# A minibinder against B9 domain-containing protein 1

The starting design was a 68-residue minibinder lying along the strands of its target, B9 domain-containing protein 1. All structures and binding outcomes here were computed, and none was measured in an assay.

Target: MAAASPSVFLLMVNGQVESAQFPEYDDLYCKYCFVYGQDWAPTAGLEEGISQIASKSQDVRQALVWNFPIDVTFKSTNPYGWPQIVLSVYGPDVFGNDVVRGYGAVHVPFSPGRHKRTIPMFVPESTSTLQKFTRP

Starting design: NYFTITAKQYKELAEKSGGPLTRPPLRVRLRFFDEDGNLLADIDDPDAEDEETAVGDDDDEEFTFPLN

Predicted starting complex, target first:
């Protein structure tokens, strides 16, 4: 009768958006979300969240510290479309409106265990830069 | 909608931005089940730890960003 092959698996991700370093900006907050393939579904926890606003530390690193929790579980029948976490960082402009100060992403690590990840952040030079990469 | 860039494009954009970064330490655990819902394997390595940047040496790796 039935083989002992797996038919479904869970990917459990626990961690935090710990901190950031933005040389030119202060008073920032971060949004996380996950991007994953069509065979994946969240089954527990929160696949997105928005942190509190943080101000730079007084030490030499001048880090923005959020310690904002990430706790989510996904299920899938195959590894194709493996989830990635996407971070976007926002802060005020000269008029006081929130604008994006950086985007970054990393695939959820494939191996079990603890993973110290550093995500470089970028801002496109213009909207037309983003539009040339956009897919309908 | 979303946009997708390669690791090469990502590195170029990040370099122009002058070094901003975030640090989201993560712990990963896997559980595997059969078709009847029985647990076949529970894989965690609480003593394992690594450190790396998000964008490595594979210039063809792709990253996808939602637009909303």

The binder's second strand (residues 23–34) made backbone hydrogen bonds with target stretches 7–19 and 113–115, and its third paired with target 114–118. Binder Phe3, Ile5, Tyr10, Leu13 and Phe65 gathered around target Phe122.

All mutations were on the binder. Each mutant was compared with the parent sequence, the best design so far, which stayed in place unless stated otherwise.

## 1. Leu21→Tyr, Pro66→Met

Leu21→Tyr with Pro66→Met sent predicted binding far below the parent sequence. Leu21 had rested against target Gln21 and Thr118, whereas tyrosine only grazed target Pro120. Pro66 had fitted against target Cys33, Val35 and Val86, but flexible methionine found no lasting partner. Either loss could have mattered.

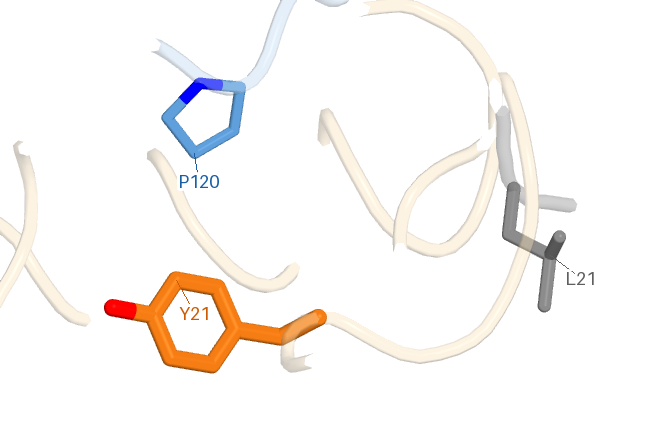
Leu21→Tyr near target Pro120, with the old side chain gray, the new one orange and target residues blue. Throughout, dashed lines are the polar contacts of just the one model drawn; a bond that most other predictions lack is treated as absent in the text.

## 2. Arg23→Lys, Leu26→Asn, Glu52→Tyr

Introducing Arg23→Lys, Leu26→Asn and Glu52→Tyr lowered predicted binding sharply. All three positions kept their backbone bonds. However, Lys23 lacked arginine's hydrogen bond to target Gln21, and Tyr52 replaced a salt bridge to target Arg117 with a hydrogen bond. These modest changes did not clearly explain so large a fall.

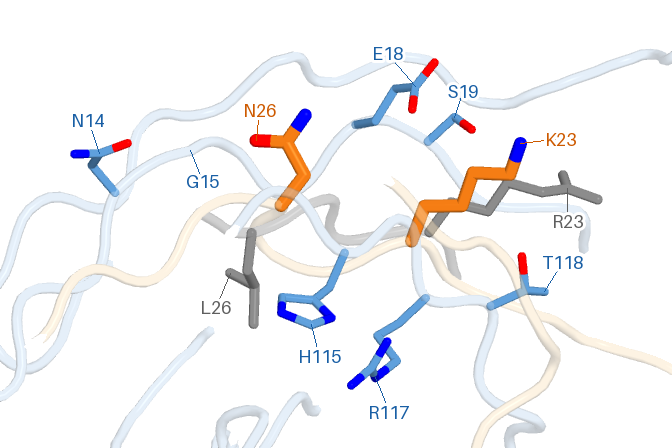
Arg23→Lys and Leu26→Asn, with target Glu18, Ser19 and His115.

## 3. Leu26→His, Ala54→Trp, Glu61→Phe

Once Leu26→His, Ala54→Trp and Glu61→Phe were introduced, the design became a far weaker predicted binder, with no reliable placement. Ala54 had nestled against target Val106 and Ile119, where tryptophan may not fit. Phenylalanine could not replace Glu61's hydrogen bond to target His107.

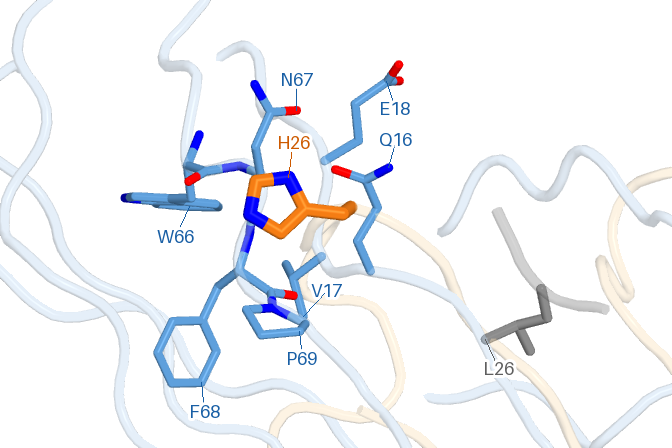
Leu26→His overlaid on the parent's pose, near target Val17, Trp66 and Phe68.

## 4. Thr22→Arg, Arg31→Glu

Thr22→Arg with Arg31→Glu was expected to weaken the complex. Thr22 had sat among target Ala20, Leu87 and Met121, a nonpolar patch unsuited to a charge, and arginine made no stable contact. The pose shifted, carrying position 31 from target Leu10 and Met12 to Gln16, beside the like-charged target Glu18.

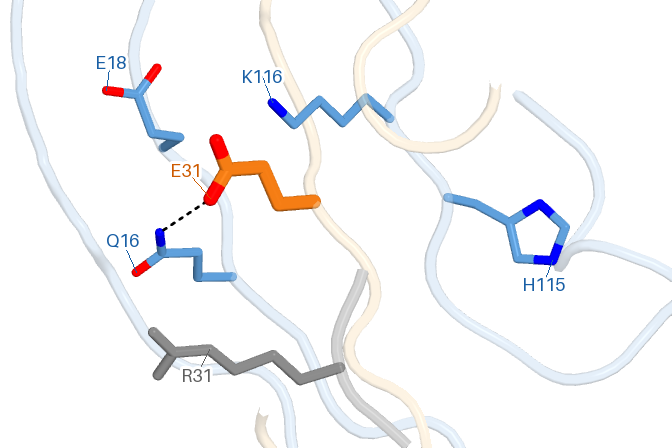
Arg31→Glu near target Gln16 and Glu18.

## 5. Asp34→Gln, Glu52→Asp

With Asp34→Gln and Glu52→Asp, predicted binding was far down. Asp52 preserved the salt bridge to target Arg117. Position 34 left target Ser7 for target Leu11 and the 108–111 loop as the pose moved, and binder Pro20 and Leu21 lost their backbone bonds. The displacement may have outweighed the new contacts.

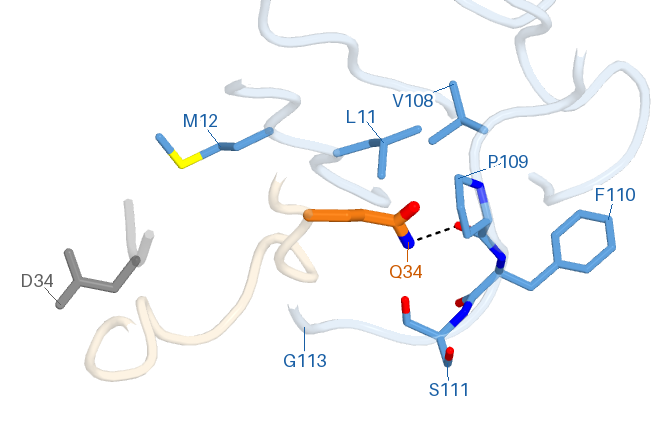
Asp34→Gln with target Leu11 and the loop from Val108 to Ser111.

## 6. Leu21→Tyr, Leu30→Ile, Phe33→Gln

Introducing Leu21→Tyr, Leu30→Ile and Phe33→Gln greatly reduced predicted binding. Tyr21 had no consistent partner, and Gln33 gave up phenylalanine's packing on target Val8 and Leu10. The strand slid, moving position 30 from target Leu11 and Pro112 to Val17, Ile85, Leu87 and Ile119. That hydrophobic fit apparently did not compensate.

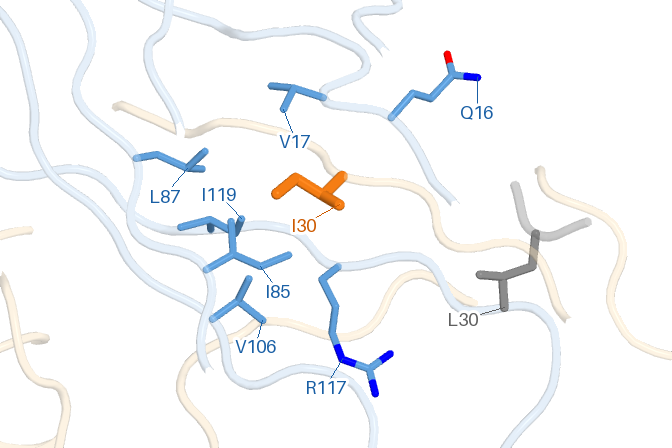
Leu30→Ile among target Val17, Ile85, Leu87 and Ile119.

## 7. Leu26→Asp, Leu30→Phe

With Leu26→Asp and Leu30→Phe in place, the design was predicted to bind much more weakly and could not be placed confidently. Aspartate put a charge into the strand paired with target His115, while phenylalanine may have crowded Leu30's site by target Leu11 and Pro112.

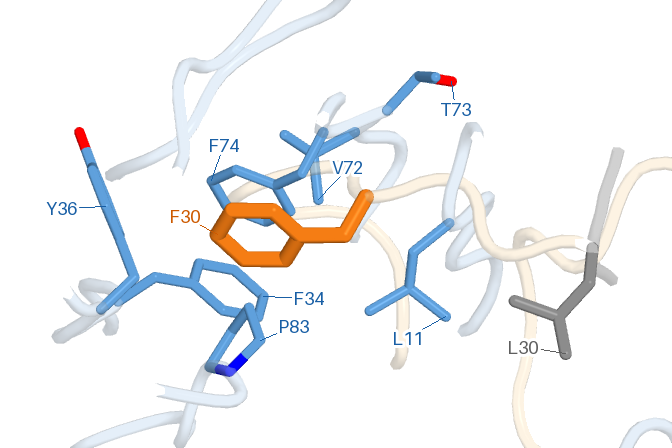
Leu30→Phe overlaid on the parent's pose, near target Leu11, Phe34 and Phe74.

## 8. Arg27→Ala, Glu52→Pro, Glu61→Pro

Arg27→Ala, Glu52→Pro and Glu61→Pro were expected to weaken the complex severely. Proline has no backbone NH to donate, which probably explains the lost pairing of position 52 with target Lys116 and Thr118. Pro61 scarcely reached target His107. In a different pose, position 27 paired with target Gln21 instead of Asn14.

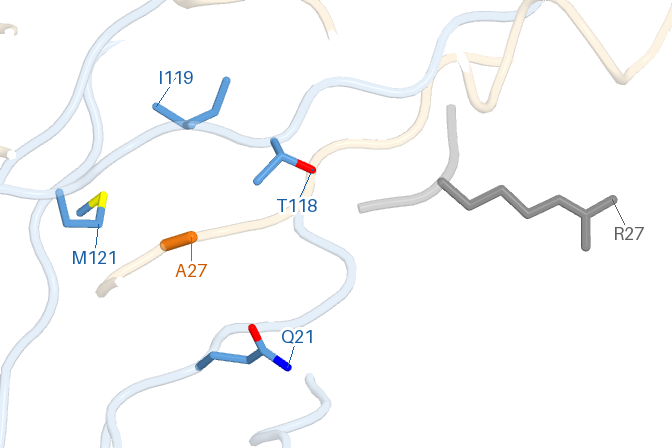
Arg27→Ala near target Gln21, Thr118 and Met121.

## 9. Gly18→Ser, Pro24→Thr, Pro46→Glu

Gly18→Ser, Pro24→Thr and Pro46→Glu took predicted binding up, and this mutant became the parent sequence. Thr24 exchanged proline's packing on target Leu87, Arg117 and Ile119 for a backbone bond with Arg117. Glu46 added a backbone hydrogen bond to target Arg114, while position 18 still only brushed target Pro23. Replacing prolines plausibly helped, though no mutation was tested alone.

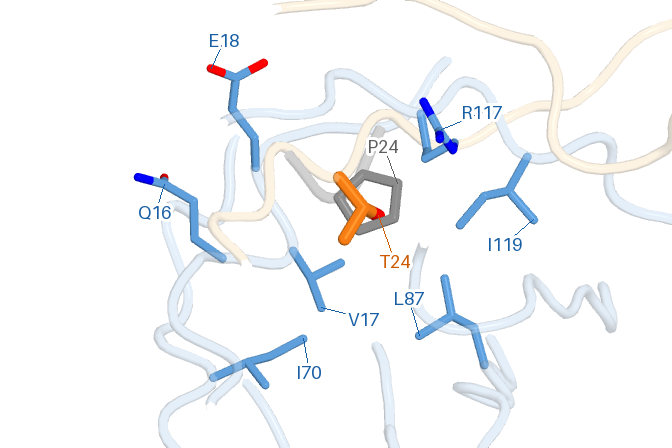
Pro24→Thr with target Leu87, Arg117 and Ile119.

## 10. Thr24→Ile, Glu46→Pro

Introducing Thr24→Ile and Glu46→Pro raised predicted binding, and both were carried forward with Ser18. The strand slid by two residues, so Ile24 paired with target Ile119 and packed among target Ala20, Phe22, Trp66, Leu87 and Met121. Restoring Pro46 removed the bond to target Arg114, so burial of the isoleucine seemed the likelier source of the gain.

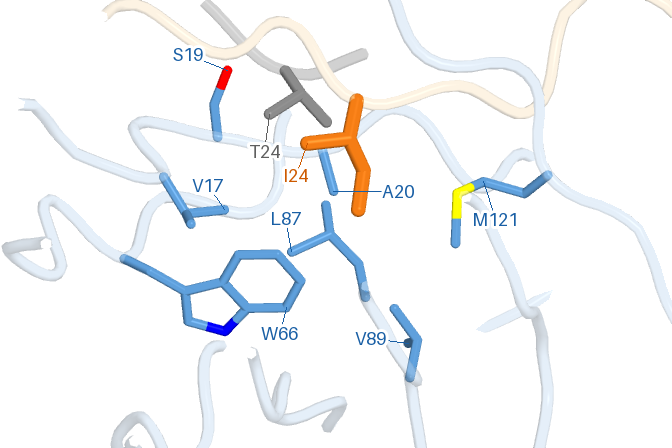
Thr24→Ile among target Ala20, Trp66, Leu87 and Met121.

## 11. Ile5→Trp, Asp42→Asn, Glu49→Ala

Once Ile5→Trp, Asp42→Asn and Glu49→Ala were introduced, the design became a much weaker predicted binder without a dependable pose. Tryptophan may have overfilled Ile5's place against target Phe122 and Phe133. Alanine shortened a side chain that had lain along target Arg114, His115 and Lys116. Asp42 had been peripheral.

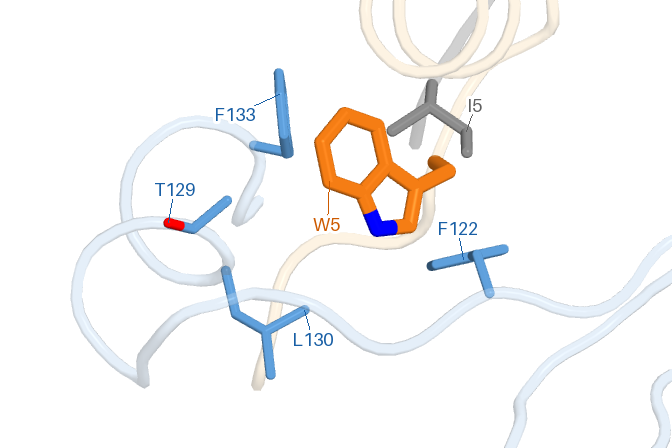
Ile5→Trp overlaid on the parent's pose, beside target Phe122, Leu130 and Phe133.

## 12. Glu52→Gln, Glu61→Ile

Glu52→Gln with Glu61→Ile was expected to leave the complex about as strong, and the parent sequence was kept. Gln52 retained its backbone pairing and packing but lost the salt bridge to target Arg117. Ile61 hardly met target His107. Neither glutamate's polar contact appeared essential.

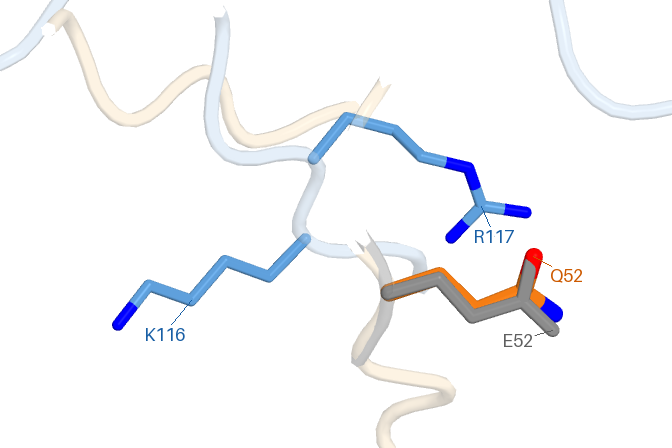
Glu52→Gln beside target Lys116 and Arg117.

## 13. Ala48→Ile, Glu52→Asp, Phe63→Arg

For Ala48→Ile, Glu52→Asp and Phe63→Arg, predicted binding fell steeply. Arg63 traded aromatic packing on target Ala105 and His107 for a hydrogen bond to target Gln84, and position 48 stayed marginal. Asp52 lost its hold on the target, although it had kept it in mutant 5, so its shorter side chain was probably not the whole explanation.

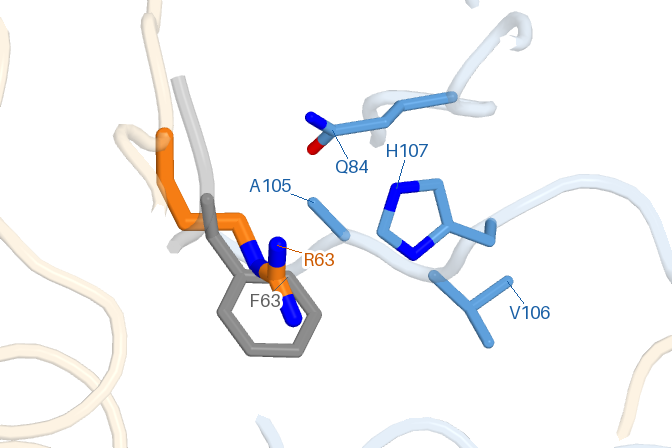
Phe63→Arg with target Gln84, Ala105 and His107.

## 14. Ile24→Leu, Arg27→Gly, Pro66→Phe

Introducing Ile24→Leu, Arg27→Gly and Pro66→Phe cut predicted binding heavily and left the pose uncertain. Glycine removed Arg27's salt bridge to target Glu18 and may have loosened the strand. Leucine reshaped the side chain buried by target Trp66, and phenylalanine was perhaps too bulky beside target Cys33, Val35 and Val86.

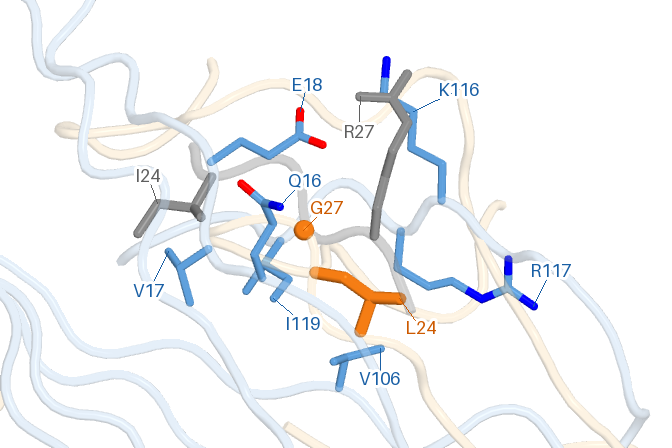
Ile24→Leu and Arg27→Gly overlaid on the parent's pose, with target Val17, Glu18 and Ile119.

## 15. Ile24→Leu, Pro46→Asp

With Ile24→Leu and Pro46→Asp, the design became a far weaker predicted binder. Position 24 slipped back to pairing with target Arg117 and packed on target Val17, Ile85 and Ile119, while binder Thr22 and Arg23 lost their backbone bonds. Asp46 bonded to target Arg114, as Glu46 had. Isoleucine's β-branching, which favors strands, may have held the parent's alignment better.

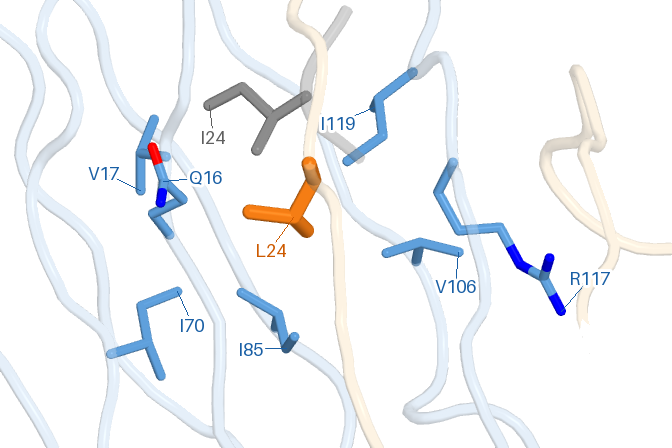
Ile24→Leu with target Val17, Ile85, Arg117 and Ile119.

## 16. Gln9→Glu, Leu67→Phe

Gln9→Glu with Leu67→Phe was expected to leave the complex essentially unchanged, and neither was adopted. Glu9 leaned on target Phe133 just as the similarly shaped glutamine had. Position 67 swapped target Thr134 for Leu130, apparently an even exchange.

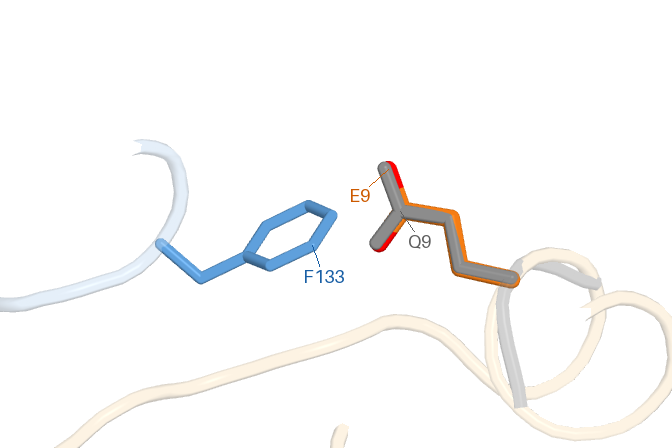
Gln9→Glu beside target Phe133.

## What the predictions favor

Mutant 10 was best overall, with a confidently modelled interface and far better predicted binding than the start. It differed only by Gly18→Ser and Pro24→Ile.

Final design: NYFTITAKQYKELAEKSSGPLTRIPLRVRLRFFDEDGNLLADIDDPDAEDEETAVGDDDDEEFTFPLN

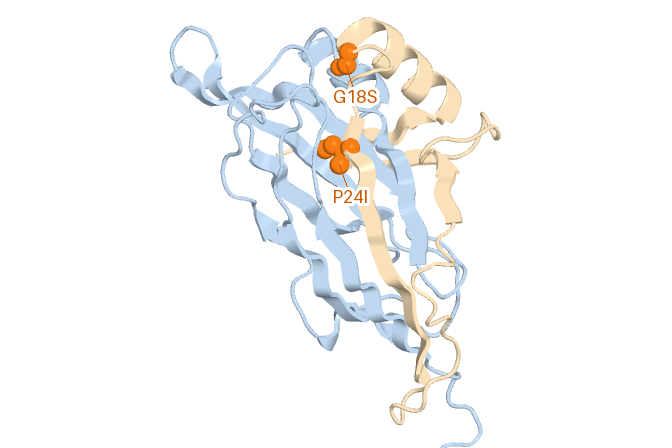
The final complex, with the target pale blue, the binder pale orange and the changed side chains as orange spheres.

Because mutations came in groups, preferences at single positions remain inferences. The predictions favor a binder strand paired along the target's backbone, with isoleucine at 24 filling the pocket around target Trp66, Leu87 and Met121. In that alignment, binder Leu26, Val28, Leu30 and Phe32 supplied further hydrophobic packing, and Arg27 met target Glu18.

They also favor keeping binder Phe3, Ile5, Tyr10 and Phe65 around target Phe122, an aromatic at 63, and compact residues at 54 and 66. Binder position 52 appeared to need its backbone pairing more than its charge, and positions 9, 61 and 67 tolerated some change.

The changes to avoid, on these predictions, are leucine at 24, polar or charged replacements on the strand's hydrophobic face, proline or glycine at paired positions, and larger side chains at binder 5, 30, 54 and 66.